Target, a type II toxin-antitoxin system RelE/ParE family toxin from Ignavibacteria: MHKIEILASADKALKKINPKDRALIAGEINKLSKNPRPYGYKKLKGTKFYRIRIGNFRVIYQINNKKLLVLVVRIAHRKEVYKK

Starting minibinder: DDDDIEEVFEIKIELAKALLKYLRNKRKGNEEDSDALSISPDTIEMILESLLEAGKIAKAFKKKNPKKAREFRRIIRKIKKLLKKR

This is the structural model for those sequences.
């Protein structure tokens, strides 16, 4: 239903994650195409960003229902230090 | 519940950087830059909408991290110049 686009920086972050967790995260991201607001999602107040959690990782994304598009903007570990 | 003001603003910086790169590299200049090729017109629109929503979050973030707030405004200024040139 929705097409999934991933911001280049988020894709790079995903590639740094070990293969097992990367596969789990990628699988959950793909499920957003059918249901962009799955059980357990959170909308970040005052923004158009949504968040889901997969284990110790979180995926932050935007939804455009007119274009049927989900844009993944960030994939990060809960304790990950923000890069410089 | 608390929002992560710092995380949201960092995301906006990444979105601004992606848009700036897209505008500079608009098909030419890179042999096979998948970053530039993966950004669809619909994605560009979503990025622009997110960047225009900055108000309250920008004020709070400027207090927390003035260097990053300055970086964001600098990137936005560059984007505005590129959009004006056509």
């Amino acid at each position: 239903m929705h097409k999934i686009e991933i911001l280049a920086s988020a894709d790079k972050a995903l590639k740094k994650i070990n293969p097992k967790d990367r596969a789990l995260i990628a699988g959950e991201i793909n499920k957003l195409s059918k249901n962009p607001r799955p059980y357990g999602y959170k909308k970040l107040k005052g923004t158009k960003f949504y968040r889901i959690r997969i284990g110790n990782f979180r995926v932050i994304y935007q939804i455009n229902n007119k274009k049927l598009l989900v844009l993944v903007v960030r994939i990060a570990h809960r304790k990950e230090v923000y890069k410089k | 519940d608390d929002d992560d003001i710092e995380e949201v603003f960092e995301i906006k910086i990444e979105l601004a950087k992606a848009l700036l790169k897209y505008l500079r590299n608009k098909r030419k200049g890179n042999e096979e830059d998948s970053d530039a090729l993966s950004i669809s017109p619909d994605t560009i629109e979503m990025i622009l909408e997110s960047l225009l929503e900055a108000g309250k979050i920008a004020k709070a973030f400027k207090k927390k991290n003035p260097k990053k707030a300055r970086e964001f405004r600098r990137i936005i200024r560059k984007i505005k110049k590129l959009l004006k040139k056509r």

All structures and binding outcomes here were predicted by computation, and none was measured in an assay.

## Candidate 1

Y22->F left predicted binding about where it was. Neither ring at this helix 1 position made lasting contact with the target, so the lost hydroxyl probably mattered little. The starting design remained the baseline.

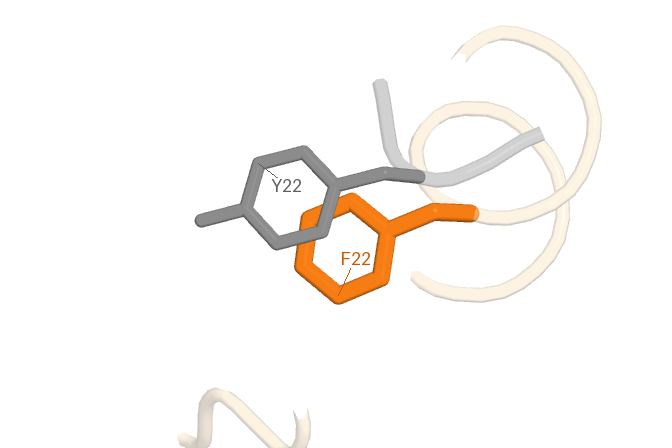
Y22->F, with no target residue near enough to draw; close-ups show old side chains in gray, new ones in orange and target residues in blue. Throughout, dashed lines are the polar contacts of just the one model drawn; only those that persist from model to model count as bonds in the text.

## Candidate 2

For D1->K/E7->Y/S40->N/E53->W, the predicted verdict was much worse binding. The binder could no longer be placed reliably. Its E7 had formed salt bridges with target R58 and R74, and its E53 with target K48. Uncharged aromatics cannot replace those pairings, a plausible cause, though no swap was isolated.

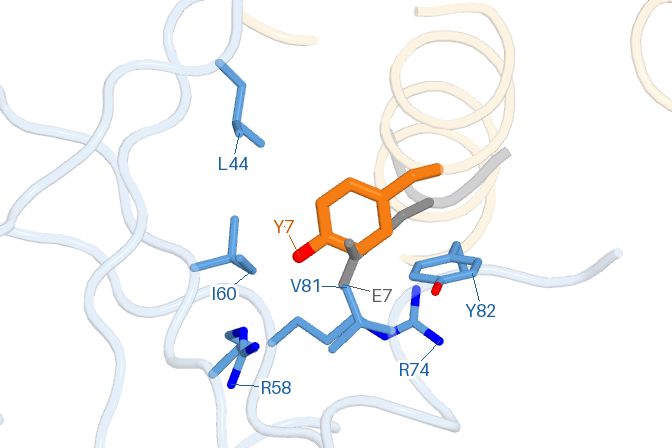
E7->Y beside target R58, I60 and R74.

## Candidate 3

With D42->T, the candidate roughly matched the baseline in predicted binding. In helix 2, threonine gave up a salt bridge to target K67 but rested against N64, K67 and L69, while binder M46 lost target L71. Gains and losses may have cancelled, and the swap was not kept.

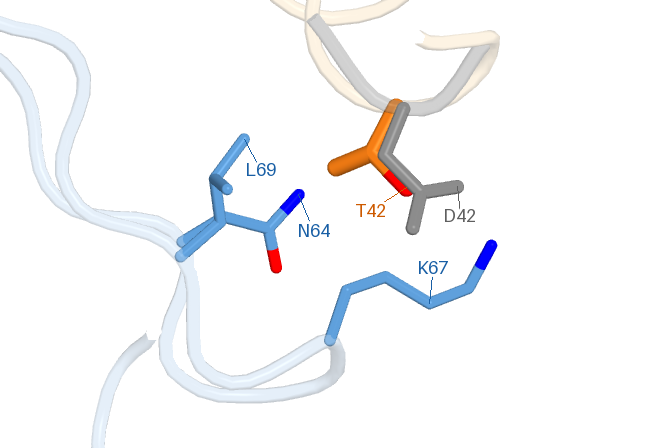
D42->T beside target N64, K67 and L69.

## Candidate 4

After L15->A, predicted binding deteriorated. From helix 1, leucine had reached target L7, F49 and V73, whereas alanine only grazed L7. The binder's E7 also lost target R74, and its S50 lost a hydrogen bond to target Q62. This hydrophobic patch apparently needed a longer side chain.

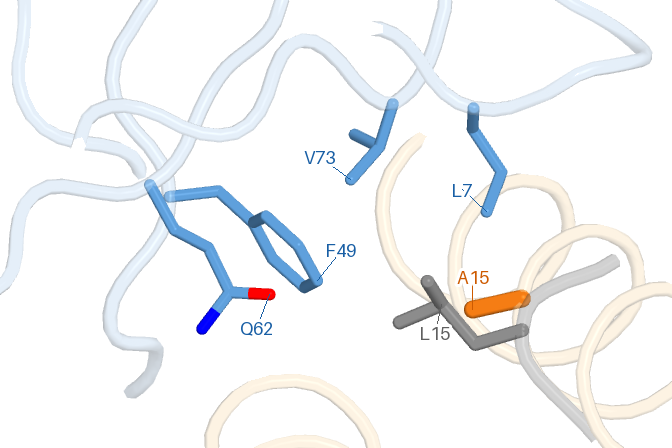
L15->A beside target L7, F49 and V73.

## Candidate 5

The effect of D3->E/E14->N/L15->M/M46->F on predicted binding was neutral. Binder M15 still reached target F49 and V73, and F46 covered the same target residues as methionine: Q62, I63, N64, L69 and L71. Binder N14 settled against target S9, while E3 stayed unengaged. Hydrophobic coverage largely survived, and the baseline stood.

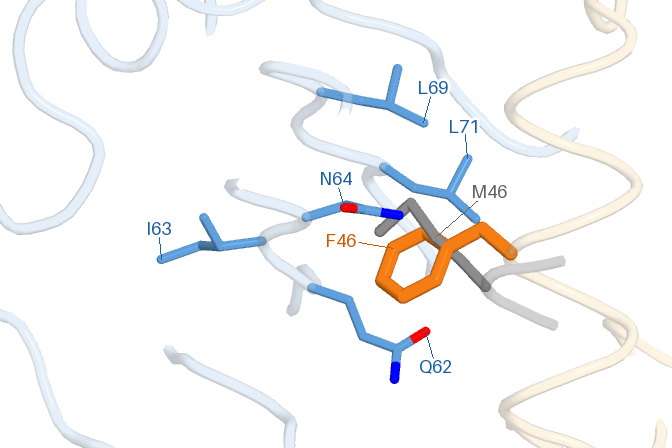
M46->F beside target Q62, I63, N64, L69 and L71.

## Candidate 6

A58->Q did little to predicted binding. This helix 3 position had no persistent target contact with either side chain, so glutamine's amide evidently found no partner there.

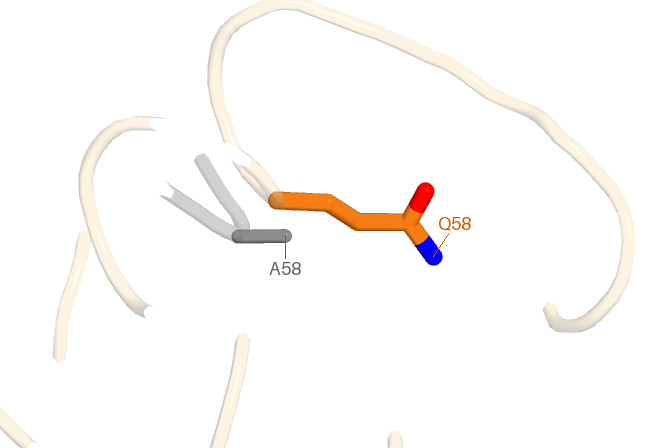
A58->Q, with no target residue near enough to draw.

## Candidate 7

The verdict on S38->T was steady predicted binding. The binder's loop serine had only brushed target E5, and threonine made no lasting contact, so there was probably little to lose.

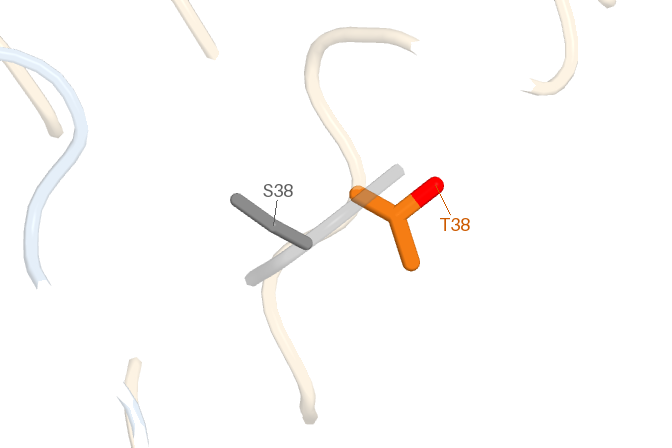
S38->T, with no target residue within drawing range.

## Candidate 8

Carrying I11->L/A18->M/S38->Y/D42->I, the candidate was predicted to bind about as well as the baseline. In helix 1, L11 kept isoleucine's contacts with target F49, I60, V73 and R74, as suits a similarly sized hydrophobe. Binder I42 traded the salt bridge to target K67 for packing against K67 and L69. The bulkier M18 only skimmed target L7, and Y38 found no partner. None was adopted.

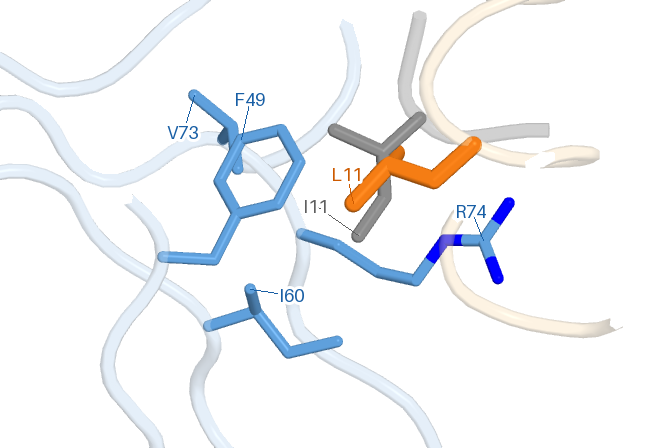
I11->L beside target F49, I60, V73 and R74.

## Candidate 9

Under E45->K/S50->M/E53->L/I57->A, predicted binding declined. Binder M50 lay against target F49 and Q62 but lost serine's hydrogen bond to Q62, and L53 touched target K48 without pairing with its charge. Binder K45 and A57 lost faint contacts. Trading polar partnerships for packing may have hurt, although the swaps were not separated.

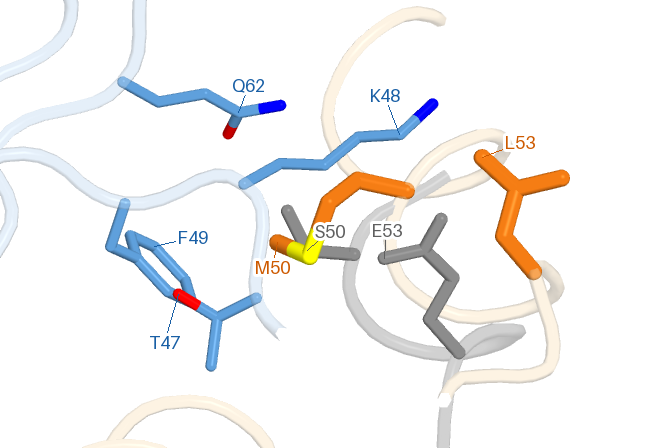
S50->M/E53->L beside target K48, F49 and Q62.

## Candidate 10

The predicted effect of L15->M alone was neutral. Methionine let go of target L7 but held F49 and V73, which alanine had lost, suggesting that these were the more important partners. The baseline was still the starting design.

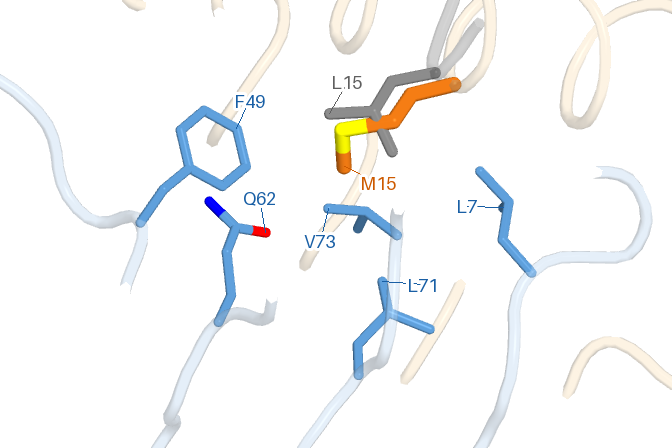
L15->M beside target L7, F49 and V73.

## Candidate 11

What E7->K/I11->V/S38->I/E53->D did to predicted binding was weaken it sharply. No dependable binding arrangement emerged, so the reasons are conjecture. Lysine put positive charge where glutamate had paired with target R58 and R74, while valine and aspartate shortened side chains that had reached target F49 and K48, respectively.

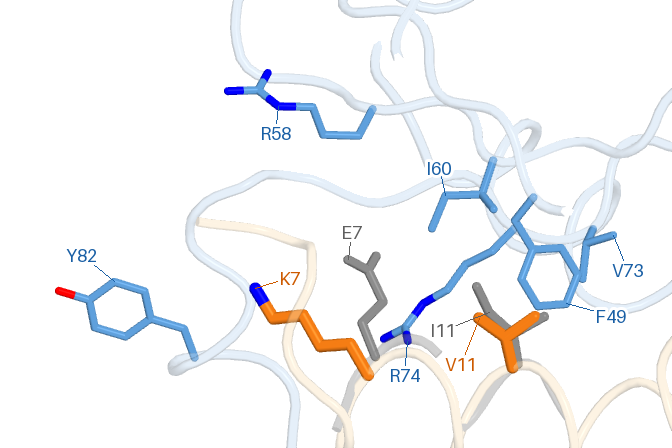
I11->V/E7->K beside target F49, R58, I60 and R74.

## Candidate 12

For D1->S/I5->M/L15->M/N65->H, the predicted verdict was improved binding, and this became the baseline. Binder M5 lightly touched target K45 and T47, and M15 held target F49 and V73, while S1 and H65 had no steady partners. Binder S50 lost its hydrogen bond to target Q62. These contacts do not explain the gain, and L15->M alone had been neutral.

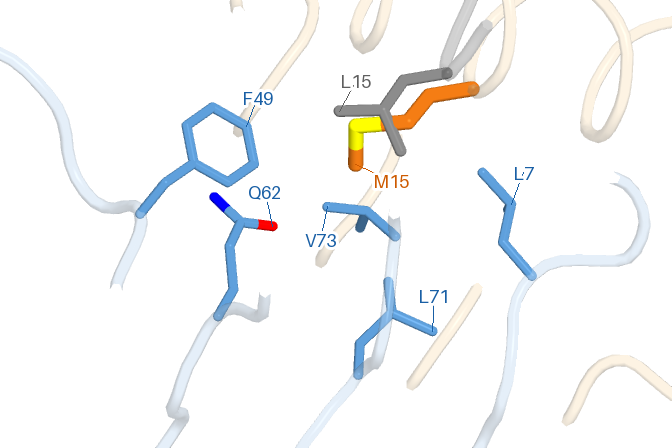
L15->M with target L7, F49, Q62, L71 and V73.

## Candidate 13

With K85->E, the new baseline was about matched in predicted binding and stayed in place. Neither residue in this C-terminal loop engaged the target, which probably explains why reversing the charge mattered so little.

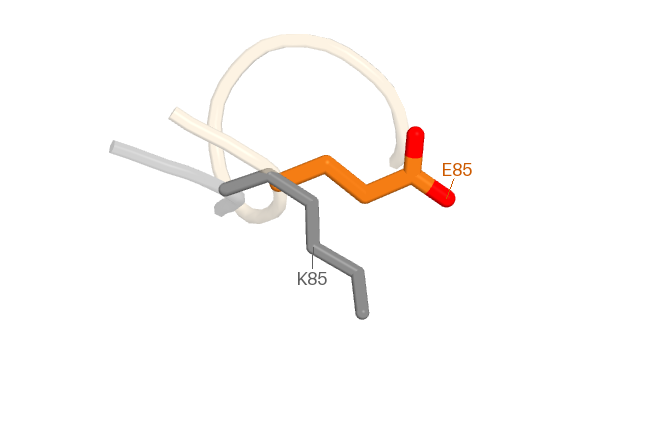
K85->E, with no target residue close enough to show.

## Candidate 14

After D3->M/M5->N/S40->R/M46->W, predicted binding worsened. Binder M3 reached target L44, F49 and I60, W46 added target I63 and K67, and R40 paired with target E5 but approached the like-charged K3. The binder shifted, with its E7, M15 and A18 losing target I60, F49 and L7, respectively. The new contacts seemingly came at the expense of helix 1's fit.

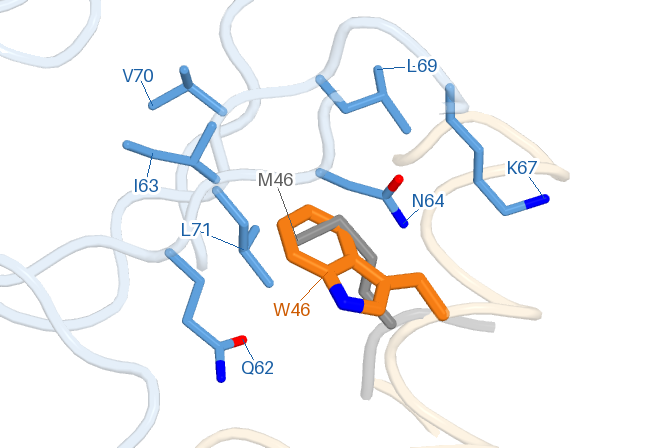
M46->W beside target Q62, I63, N64, K67, L69 and L71.

## Candidate 15

The effect of D42->T on predicted binding was positive this time, and the swap joined the baseline. Threonine again exchanged the salt bridge to target K67 for contact with N64, K67 and L69, and binder E45 also lost its bridge to K67. Now, however, binder M46 kept target L71 and gained I63, while S50 regained its hydrogen bond to target Q62. Better seating of helix 2 may explain why a once neutral swap helped in this background.

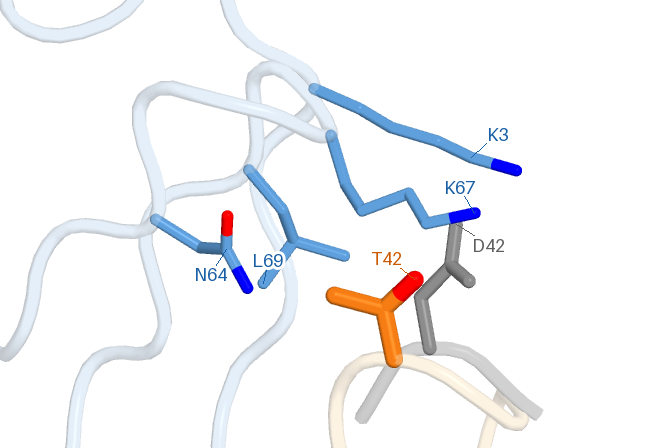
D42->T with target K3, N64, K67 and L69.

## Candidate 16

E10->W/I11->Q/A18->W/T42->E weakened predicted binding greatly, leaving the binder's placement uncertain. Tryptophan removed the charge that had paired binder E10 with target R74, and glutamine put a polar group where I11 had met target F49, I60 and V73. Either could be costly, as could crowding at binder position 18 or losing T42.

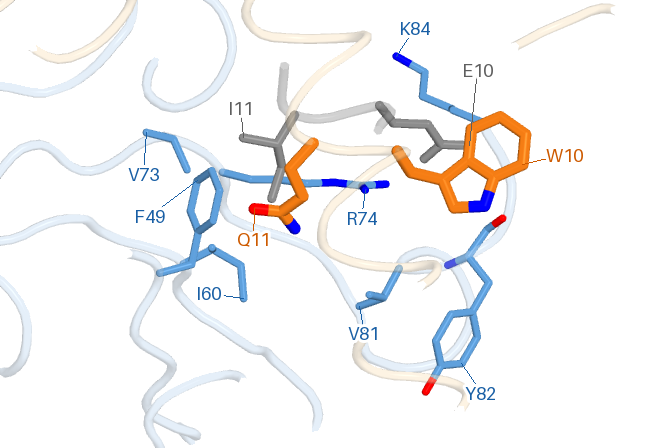
I11->Q/E10->W beside target F49, I60, V73 and R74.

## Candidate 17

The verdict on V8->A/F9->M/E14->D/S34->V was poorer predicted binding. Binder A8 still touched target T47 and F49, but with less hydrophobic surface, and the shorter D14 only brushed target S9 and L7. Binder M9 and V34 stayed unengaged, while D4 lost its salt bridge to target R51 and met L44 and K45 instead. Helix 1 may have fitted less snugly.

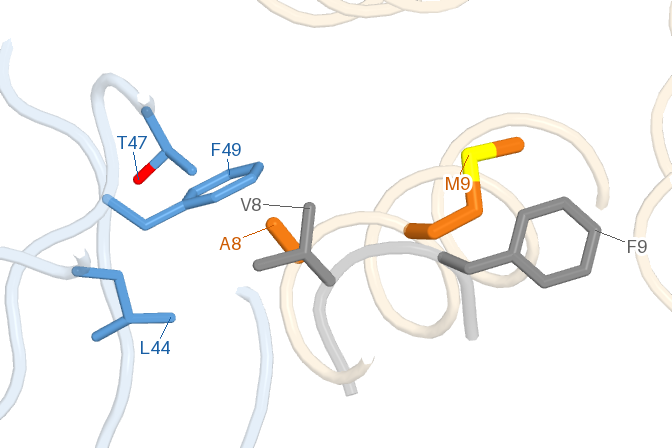
V8->A/F9->M with target L44, T47 and F49.

## Candidate 18

With E10->D/E14->S/T42->V/T43->F, the baseline was predicted to be by far the better binder. The shorter D10 lost its salt bridge to target R74, S14 only grazed target L7 and S9, and V42 retained just target L69. Binder F43 spread across target K3 to E5 and L69 to L71 but lacked threonine's hydrogen bond to E5. Binder D4 also lost target R51. Extra packing apparently could not repay the lost polar pairings.

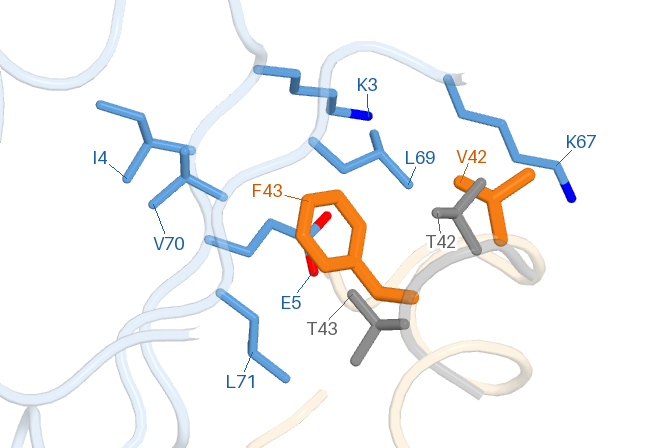
T43->F/T42->V beside target E5, K67, L69 and L71.

## What the predictions favor

Candidate 15 was the best overall, carrying D1->S/I5->M/L15->M/D42->T/N65->H. It had a confidently modelled interface and was predicted to bind far better than the start.

Final sequence: SDDDMEEVFEIKIEMAKALLKYLRNKRKGNEEDSDALSISPTTIEMILESLLEAGKIAKAFKKKHPKKAREFRRIIRKIKKLLKKR

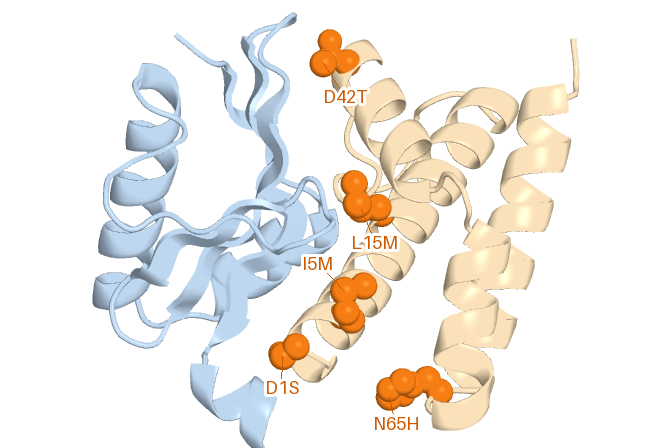
The final complex, with the target pale blue, the binder pale orange and side chains differing from the start as orange spheres.

On helix 1, the predictions favor hydrophobic side chains around target F49: valine at binder position 8, isoleucine or leucine at 11, and leucine or methionine at 15. Beside them they favor acids, with binder D4 facing target R51, E7 facing R58 and R74, and E10 facing R74.

On helix 2, they favor threonine at 42 against target N64, K67 and L69, and methionine at 46 across target Q62 to N64, L69 and L71, where phenylalanine also seemed tolerable. Small hydroxyl-bearing residues suited the polar partners, with binder S40 and T43 bonding to target E5 and S50 to Q62, while binder E49 paired with target K48.

The clearest thing to avoid is shrinking binder position 15 to alanine. Evidence from combined swaps also argues against replacing the binder's glutamates at 7 and 10, putting smaller or polar residues at 11, and trading its hydrogen bonds at 43 and 50 for bulk.